# Reading a minibinder interface, edit by edit

The target is a DNA alkylation repair enzyme from a Bacteroidales bacterium, or possibly one domain of it.

Target sequence: MTNWAVCDTFCNHTMGAFLKSYPDYISRLYDWCSSPNKWIRRASAVSLIVPAREGLFLEESFKIAGLLLEDKEDLVQKGYGWLLKVSSHSHQEEVFNFVMERRGKMPRTALRYAIEKMPRELRSKAMEKIQ

The site is mostly helical. It includes the target's hydrophobic V6, F10, M15, F18, W32 and I40, alongside the more polar T9, H13, T14, Y22, Y25 and R28. An 81-residue minibinder meets it with two helices.

Starting design: SEEEEERIAEDLIYHFLKFILELMKKHPGSKEVEEVFLEGIPIMGIFAYLLFGLTPEEFAKMFPKVLKEFIEENKEEIKNQ

A model of the two together, with the target as the first chain:
Amino acid sequence: MTNWAVCDTFCNHTMGAFLKSYPDYISRLYDWCSSPNKWIRRASAVSLIVPAREGLFLEESFKIAGLLLEDKEDLVQKGYGWLLKVSSHSHQEEVFNFVMERRGKMPRTALRYAIEKMPRELRSKAMEKIQ
Amino acid sequence: SEEEEERIAEDLIYHFLKFILELMKKHPGSKEVEEVFLEGIPIMGIFAYLLFGLTPEEFAKMFPKVLKEFIEENKEEIKNQ
Repeated sequence: MTNWAVCDTFCNHTMGAFLKSYPDYISRLYDWCSSPNKWIRRASAVSLIVPAREGLFLEESFKIAGLLLEDKEDLVQKGYGWLLKVSSHSHQEEVFNFVMERRGKMPRTALRYAIEKMPRELRSKAMEKIQ
Repeated sequence: SEEEEERIAEDLIYHFLKFILELMKKHPGSKEVEEVFLEGIPIMGIFAYLLFGLTPEEFAKMFPKVLKEFIEENKEEIKNQ
């Protein structure tokens, strides 16, 4: 990807609509999570954001976030964090549980993105230091 | 089948073109919409390869065919832009 702003636009609107029509192709995104290209790794998460905003494909979104969980690139962490944030609109409890189970390994950038819209009590629990 | 996967790949292109048309309707005359269209074509080729194994040569044959069909099906909306 040579222009990441255009890549995000394509992923959100073209891939999102395509995957809603052909959900069997979502599993192809799992291989993208291990790409040496950080833009392709980010694209695996960002491609599901529009369906996730409609409450769709939660388990597939969790699979992607899990595969990207310890990614070192900031833009990848923000990508799957954004996906989790959007997913929390319709699936707050499930996203909260996903985060709590993994927060020991989840980068703080992704964690802050994922919980941004949650109530203060949940955000505080998620941000607590692990004993 | 290979024939069904080809139609599915054409539908990816169709979704891109439909998105561009919607942007043109929302932002008449926008240079940014033009940039999304022009730069989106190679991005779509990369994703077509990753999703379907479509080579750049196969994509180059497929894209103009879909574009022509899209323009024909949507000419009144495009003409108003």

All structures and outcomes here come from computation, with nothing measured in an assay. Each step edits the best design so far, and only improvements are carried forward.

## Step 1: M44F and L50I

Are M44F and L50I an upgrade for predicted binding?

Result: No, they are a large downgrade. On the binder's second helix, M44 rests against target F10, and L50 against target W32 and I40. The variant has no reliable modelled position, so neither the new ring nor the new branching can be singled out.

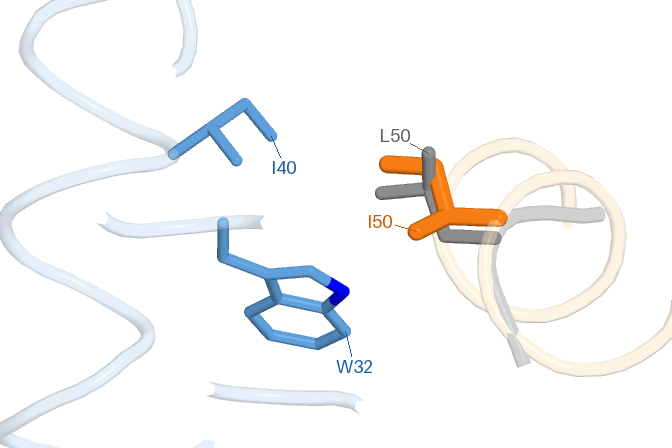
Binder edit L50I near target W32 and I40, with the old side chain gray, the new one orange and target residues blue. The close-ups each come from a single predicted structure, whose polar contacts are dashed; the text counts only contacts that most of the models share.

## Step 2: F16H

Does F16H improve predicted recognition of the target?

Result: No, recognition is essentially unaffected. Histidine keeps this first-helix position against target F10 and T14 and adds a hydrogen bond to T14. That bond may only repay the cost of sheltering a more polar ring.

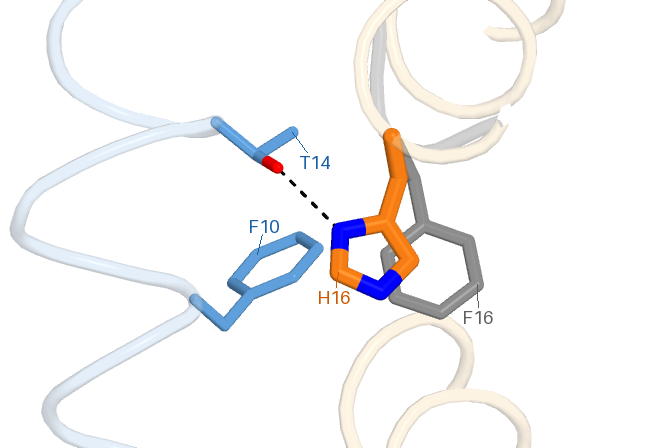
Binder edit F16H beside target F10 and T14.

## Step 3: L50Y and L51M

True or false: with L50Y and L51M, predicted binding falls below that of the best design so far.

Result: False, it is about the same. Binder Y50 still covers target W32 and I40, adding a backbone hydrogen bond with W32. Binder M51 trades target M15 for Y25 while keeping W32 and R28. Both can supply hydrophobic surface, apparently enough to replace the leucines.

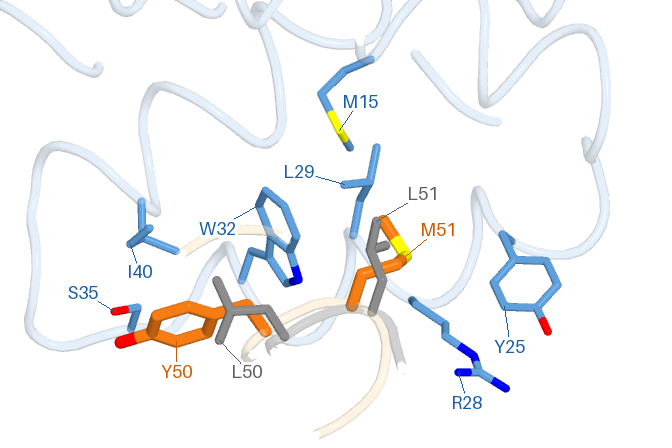
Binder edits L50Y and L51M among target M15, Y25, R28, W32 and I40.

## Step 4: L51F

What would you expect L51F to do to binding strength?

Result: It is predicted to weaken it greatly. Binder L51 sits among target M15, R28 and W32, with a backbone hydrogen bond to R28. Phenylalanine keeps all this and also reaches target F18, L19, Y25 and L29. The extra contacts may reflect crowding by a rigid ring.

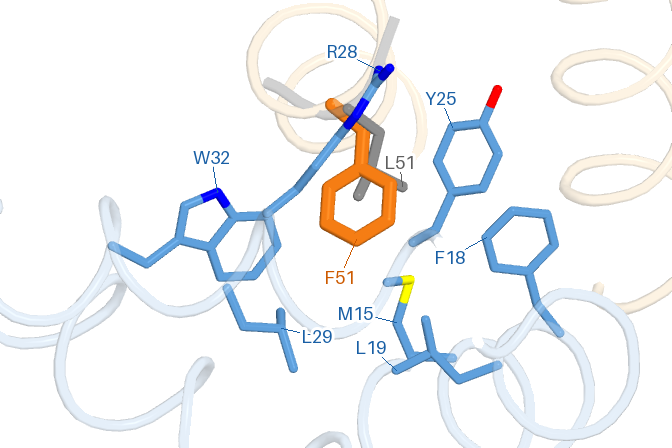
Binder edit L51F among target M15, F18, Y25, R28 and W32.

## Step 5: I8V and F52I

Do I8V and F52I upgrade predicted binding?

Result: No, they downgrade it. Binder V8 retains isoleucine's neighbours, target F18, Y22 and Y25. Binder I52 only grazes target F18 and Y25, where phenylalanine lies snugly. Binder E5 also loses its hydrogen bond to target Y25 and its salt bridge with R28. Either smaller side chain could loosen this corner.

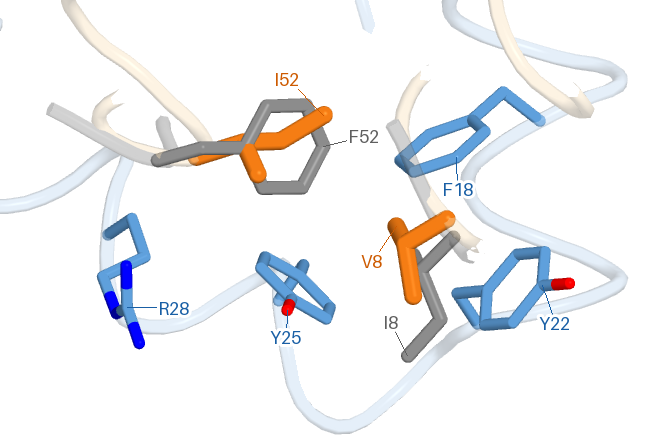
Binder edits I8V and F52I near target F18, Y22, Y25 and R28.

## Step 6: F52Y

Does F52Y give better predicted recognition?

Result: No, recognition worsens. Tyrosine keeps target Y25 but loses F18, and binder E5 again loses its polar links to target Y25 and R28. Since only a hydroxyl is added, the fit here seems sensitive to both shape and polarity.

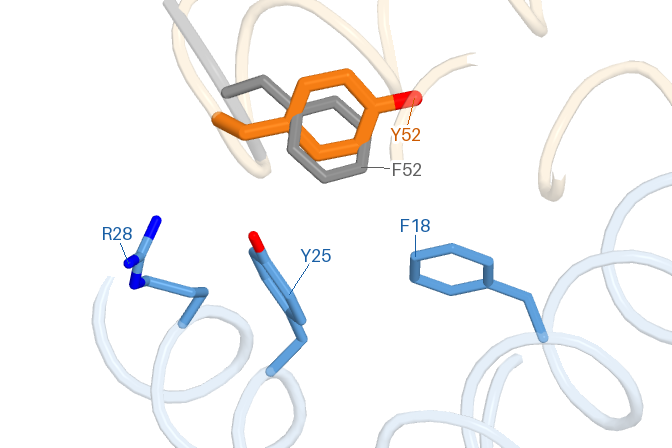
Binder edit F52Y near target F18, Y25 and R28.

## Step 7: F16L and F47E

True or false: with F16L and F47E, the binder is predicted to bind less well.

Result: True, far less well, and no trustworthy complex emerges. Binder F16 lies against target F10 and T14, while binder F47 nestles among target F10, C11, M15, W32 and A43. Burying a charge in that hydrophobic pocket is the likelier problem, though neither edit is tested alone.

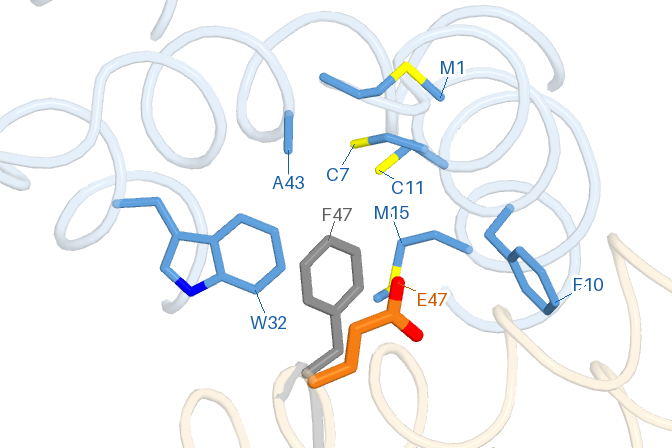
Binder edit F47E among target F10, C11, M15, W32 and A43.

## Step 8: L50M

What should L50M do to binding strength, if anything?

Result: Probably nothing, as the prediction hardly moves. Methionine contacts target W32 and I40 just as leucine does, and its flexible hydrophobic chain appears to be a fair substitute.

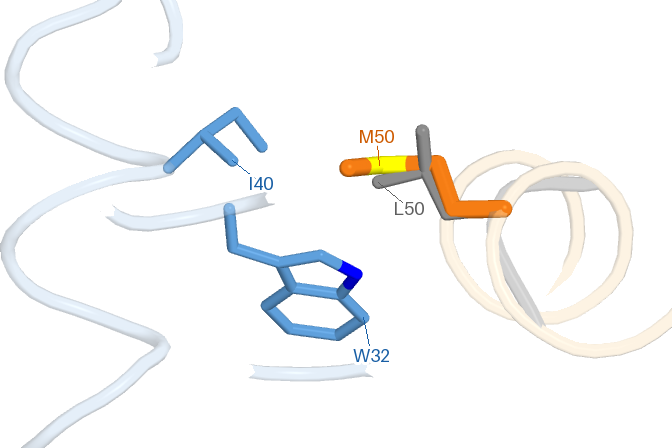
Binder edit L50M beside target W32 and I40.

## Step 9: D11R and H15L

Are D11R and H15L an upgrade for predicted binding?

Result: Yes, and both are carried forward. On the binder's first helix, R11 still leans on target Y22 but lacks aspartate's hydrogen bond to it. Binder L15 keeps target F18 and lets go of A17. The contacts do not explain the gain. Leucine may suit F18 better, and both new residues generally favor helices, but neither can claim the credit alone.

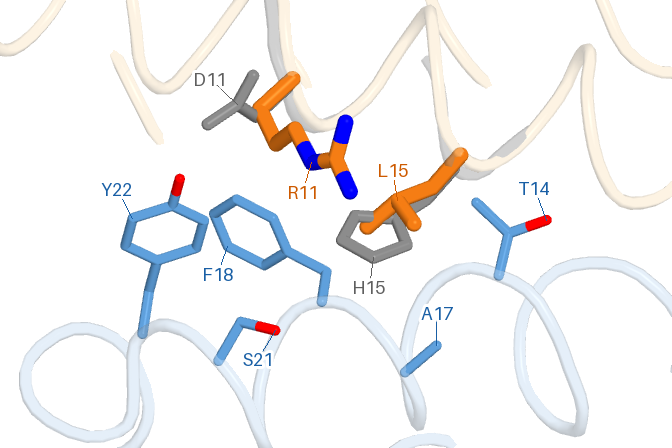
Binder edits D11R and H15L near target A17, F18 and Y22.

## Step 10: V36E

Does V36E improve predicted recognition?

Result: Yes, recognition improves, and the edit is kept. Valine on the binder's second helix scarcely reaches target V6 and T9, whereas glutamate settles against both. Binder L12 also gains target F10, and binder F47 gains target C7. No salt bridge appears, so glutamate's longer reach may be what helps.

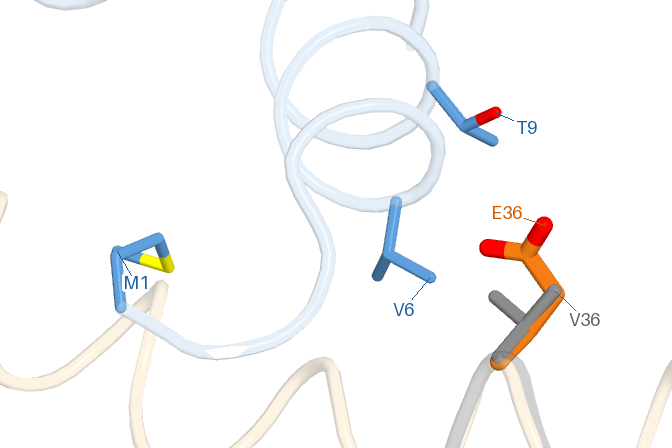
Binder edit V36E beside target V6 and T9.

## Step 11: R11Y and F52H

True or false: R11Y and F52H leave predicted binding below that of the best design so far.

Result: True, it is weaker. Binder Y11 keeps target Y22, adds F18 and hydrogen bonds to S21. Binder H52 retains target F18 and Y25, but binder L12 and F47 lose their newest contacts. A polar ring at 52 may be unwelcome, as step 6 suggests, although R11Y could also contribute.

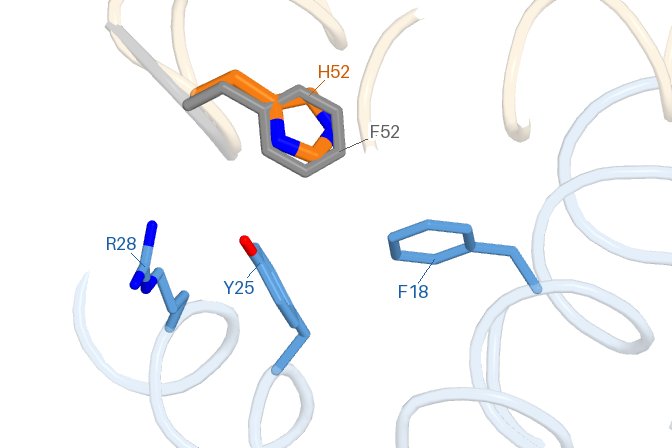
Binder edit F52H near target F18, Y25 and R28.

## Step 12: F47Q and L51K

How would you expect F47Q and L51K to affect binding strength?

Result: They are predicted to weaken it sharply, and the binder cannot be placed with confidence. Binder F47 and L51 both cover target M15 and W32. An amide and a charged amine would presumably give up water there with little in return, though their separate effects are unknown.

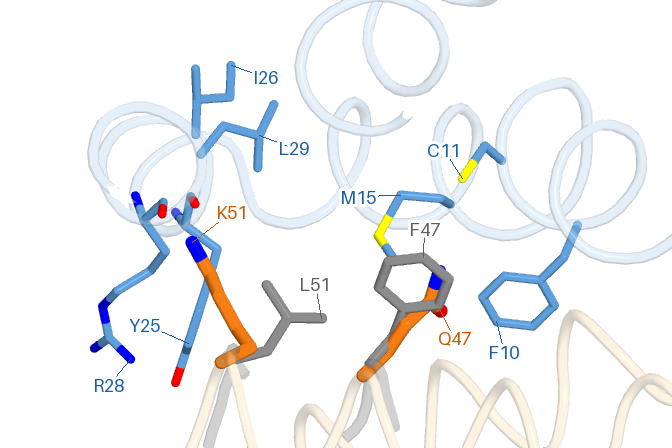
Binder edits F47Q and L51K, laid onto the earlier design's pose, near target F10, M15, Y25 and R28.

## Step 13: L12Y and L51W

Do L12Y and L51W upgrade predicted binding?

Result: No, they are a steep downgrade. Binder Y12 keeps target F18 but exchanges F10 for T14 and M15. Binder W51 spreads to target L19, Y25 and L29, much as phenylalanine does in step 4. Crowding at 51 is again plausible, while the share of L12Y is unresolved.

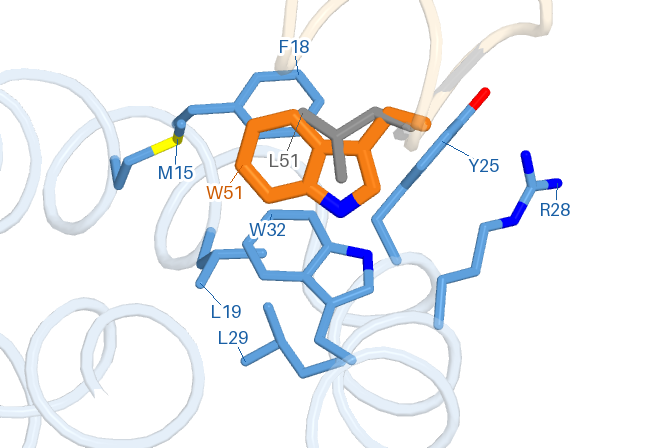
Binder edit L51W among target M15, L19, Y25, L29 and W32.

## Step 14: F19L

Does F19L give better predicted recognition?

Result: No, recognition worsens. Leucine still touches target T9 and H13 from the first helix, but on the second, binder E36, E39 and I43 lose target T9, V6 and F10 respectively. The broad ring may help seat both helices.

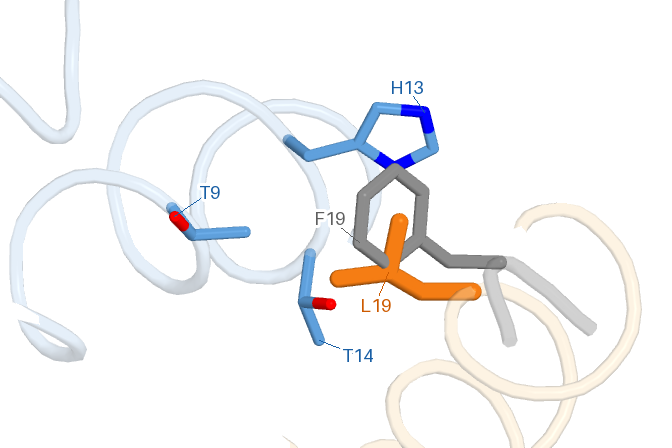
Binder edit F19L beside target T9 and H13.

## Step 15: F19Y

True or false: with F19Y, the binder is predicted to bind less well.

Result: False, it is expected to bind about as well. Tyrosine preserves the ring and its contacts with target T9 and H13. These polar neighbours seem to tolerate a hydroxyl, unlike the surroundings of binder position 52.

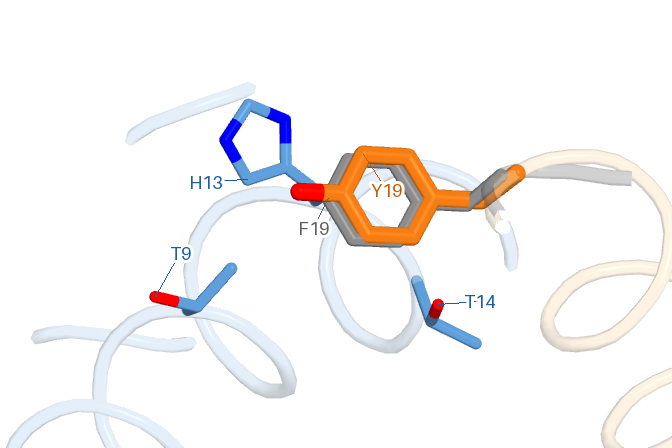
Binder edit F19Y beside target T9 and H13.

## Step 16: E5Q and M44Q

What do you expect E5Q and M44Q to do to binding strength?

Result: The prediction is much weaker binding. Binder Q5 loses the salt bridge with target R28 and the hydrogen bond to Y25. Binder Q44 still meets target F10, now with a polar side chain, and binder I43 slips off target C7 and F10. The lost charge, the lost hydrophobicity or both could be responsible.

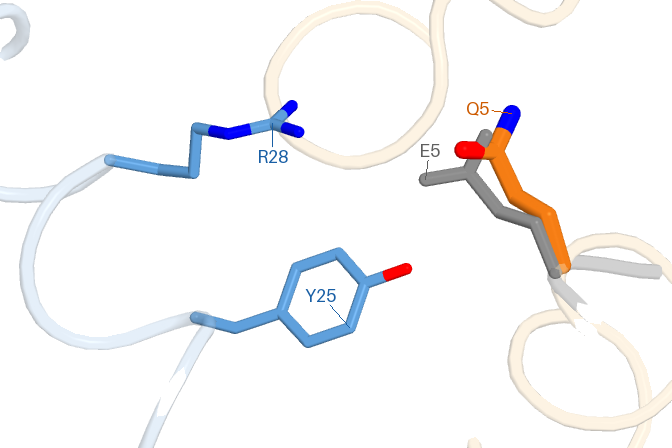
Binder edit E5Q near target Y25 and R28.

## Step 17: F19Y and L50E

Are F19Y and L50E an upgrade for predicted binding?

Result: No, they are a downgrade. Binder Y19 keeps target T9 and H13, while binder E50 keeps target W32 but loses I40. Because F19Y alone is neutral, L50E is the likely cause, with its carboxylate poorly matched to this hydrophobic patch.

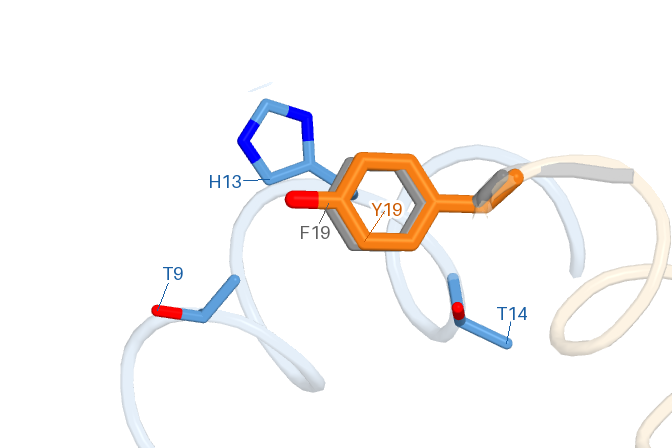
Binder edit F19Y next to target T9, H13 and T14.

## Step 18: L50V

Does L50V improve predicted recognition?

Result: No, recognition is far worse. Valine touches target W32 but falls short of I40, which leucine, methionine and tyrosine all reach. Branching next to the backbone also suits helices poorly, a trait shared by the isoleucine of step 1.

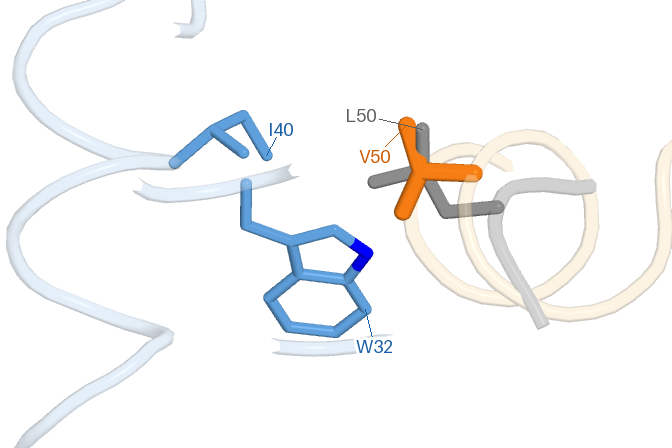
Binder edit L50V beside target W32 and I40.

## Step 19: E39L

True or false: E39L lowers predicted binding below that of the best design so far.

Result: False, it stays about level. On the binder's second helix, E39 touches target V6 and hydrogen bonds to N3 in a loop. Leucine keeps only V6, so the bond appears dispensable, or a more hydrophobic contact offsets it.

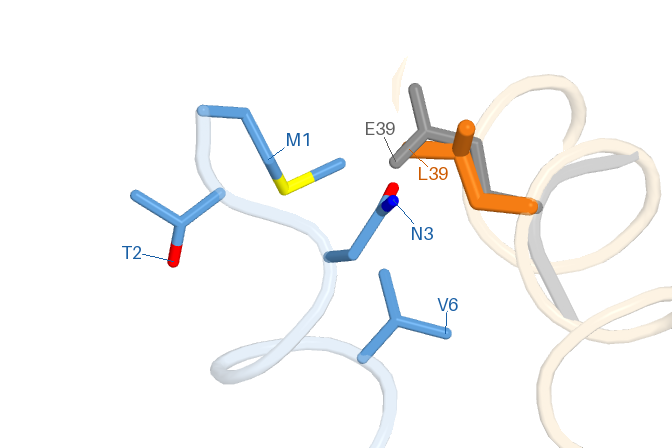
Binder edit E39L near target N3 and V6.

## What this target wants

The best design overall comes from step 10. It carries D11R, H15L and V36E, and has a confidently modelled interface and far better predicted binding than the start.

Final design: SEEEEERIAERLIYLFLKFILELMKKHPGSKEVEEEFLEGIPIMGIFAYLLFGLTPEEFAKMFPKVLKEFIEENKEEIKNQ

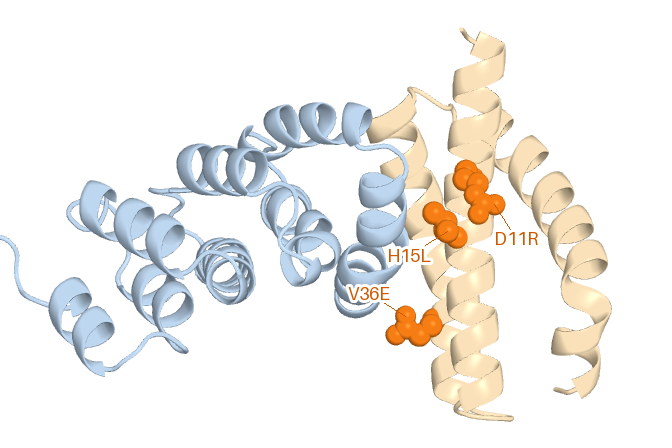
The final complex, with the target pale blue, the binder pale orange and side chains that differ from the start as orange spheres.

The predictions favor a closely fitted hydrophobic core. Binder F47 fills the pocket around target F10, M15 and W32, with binder I43 and M44 also on F10. Polar replacements at 44 and 47 fare badly, though always in paired edits. Binder position 50 does best with a largely hydrophobic side chain spanning target W32 and I40, and poorly with valine or glutamate. Position 51 suits leucine, and perhaps methionine, rather than a bulky ring. Position 52 prefers phenylalanine against target F18 and Y25, where even tyrosine is worse.

Around that core, the predictions favor an aromatic ring at binder position 19, R11 and L15 together by target Y22 and F18, and E36 reaching target V6 and T9. Binder E5 seems worth keeping opposite target R28, although it is never edited alone. Positions 16 and 39 allow some change in polarity. The things to avoid are buried charge, side chains too short to span their patch, and bulk added merely to make more contacts.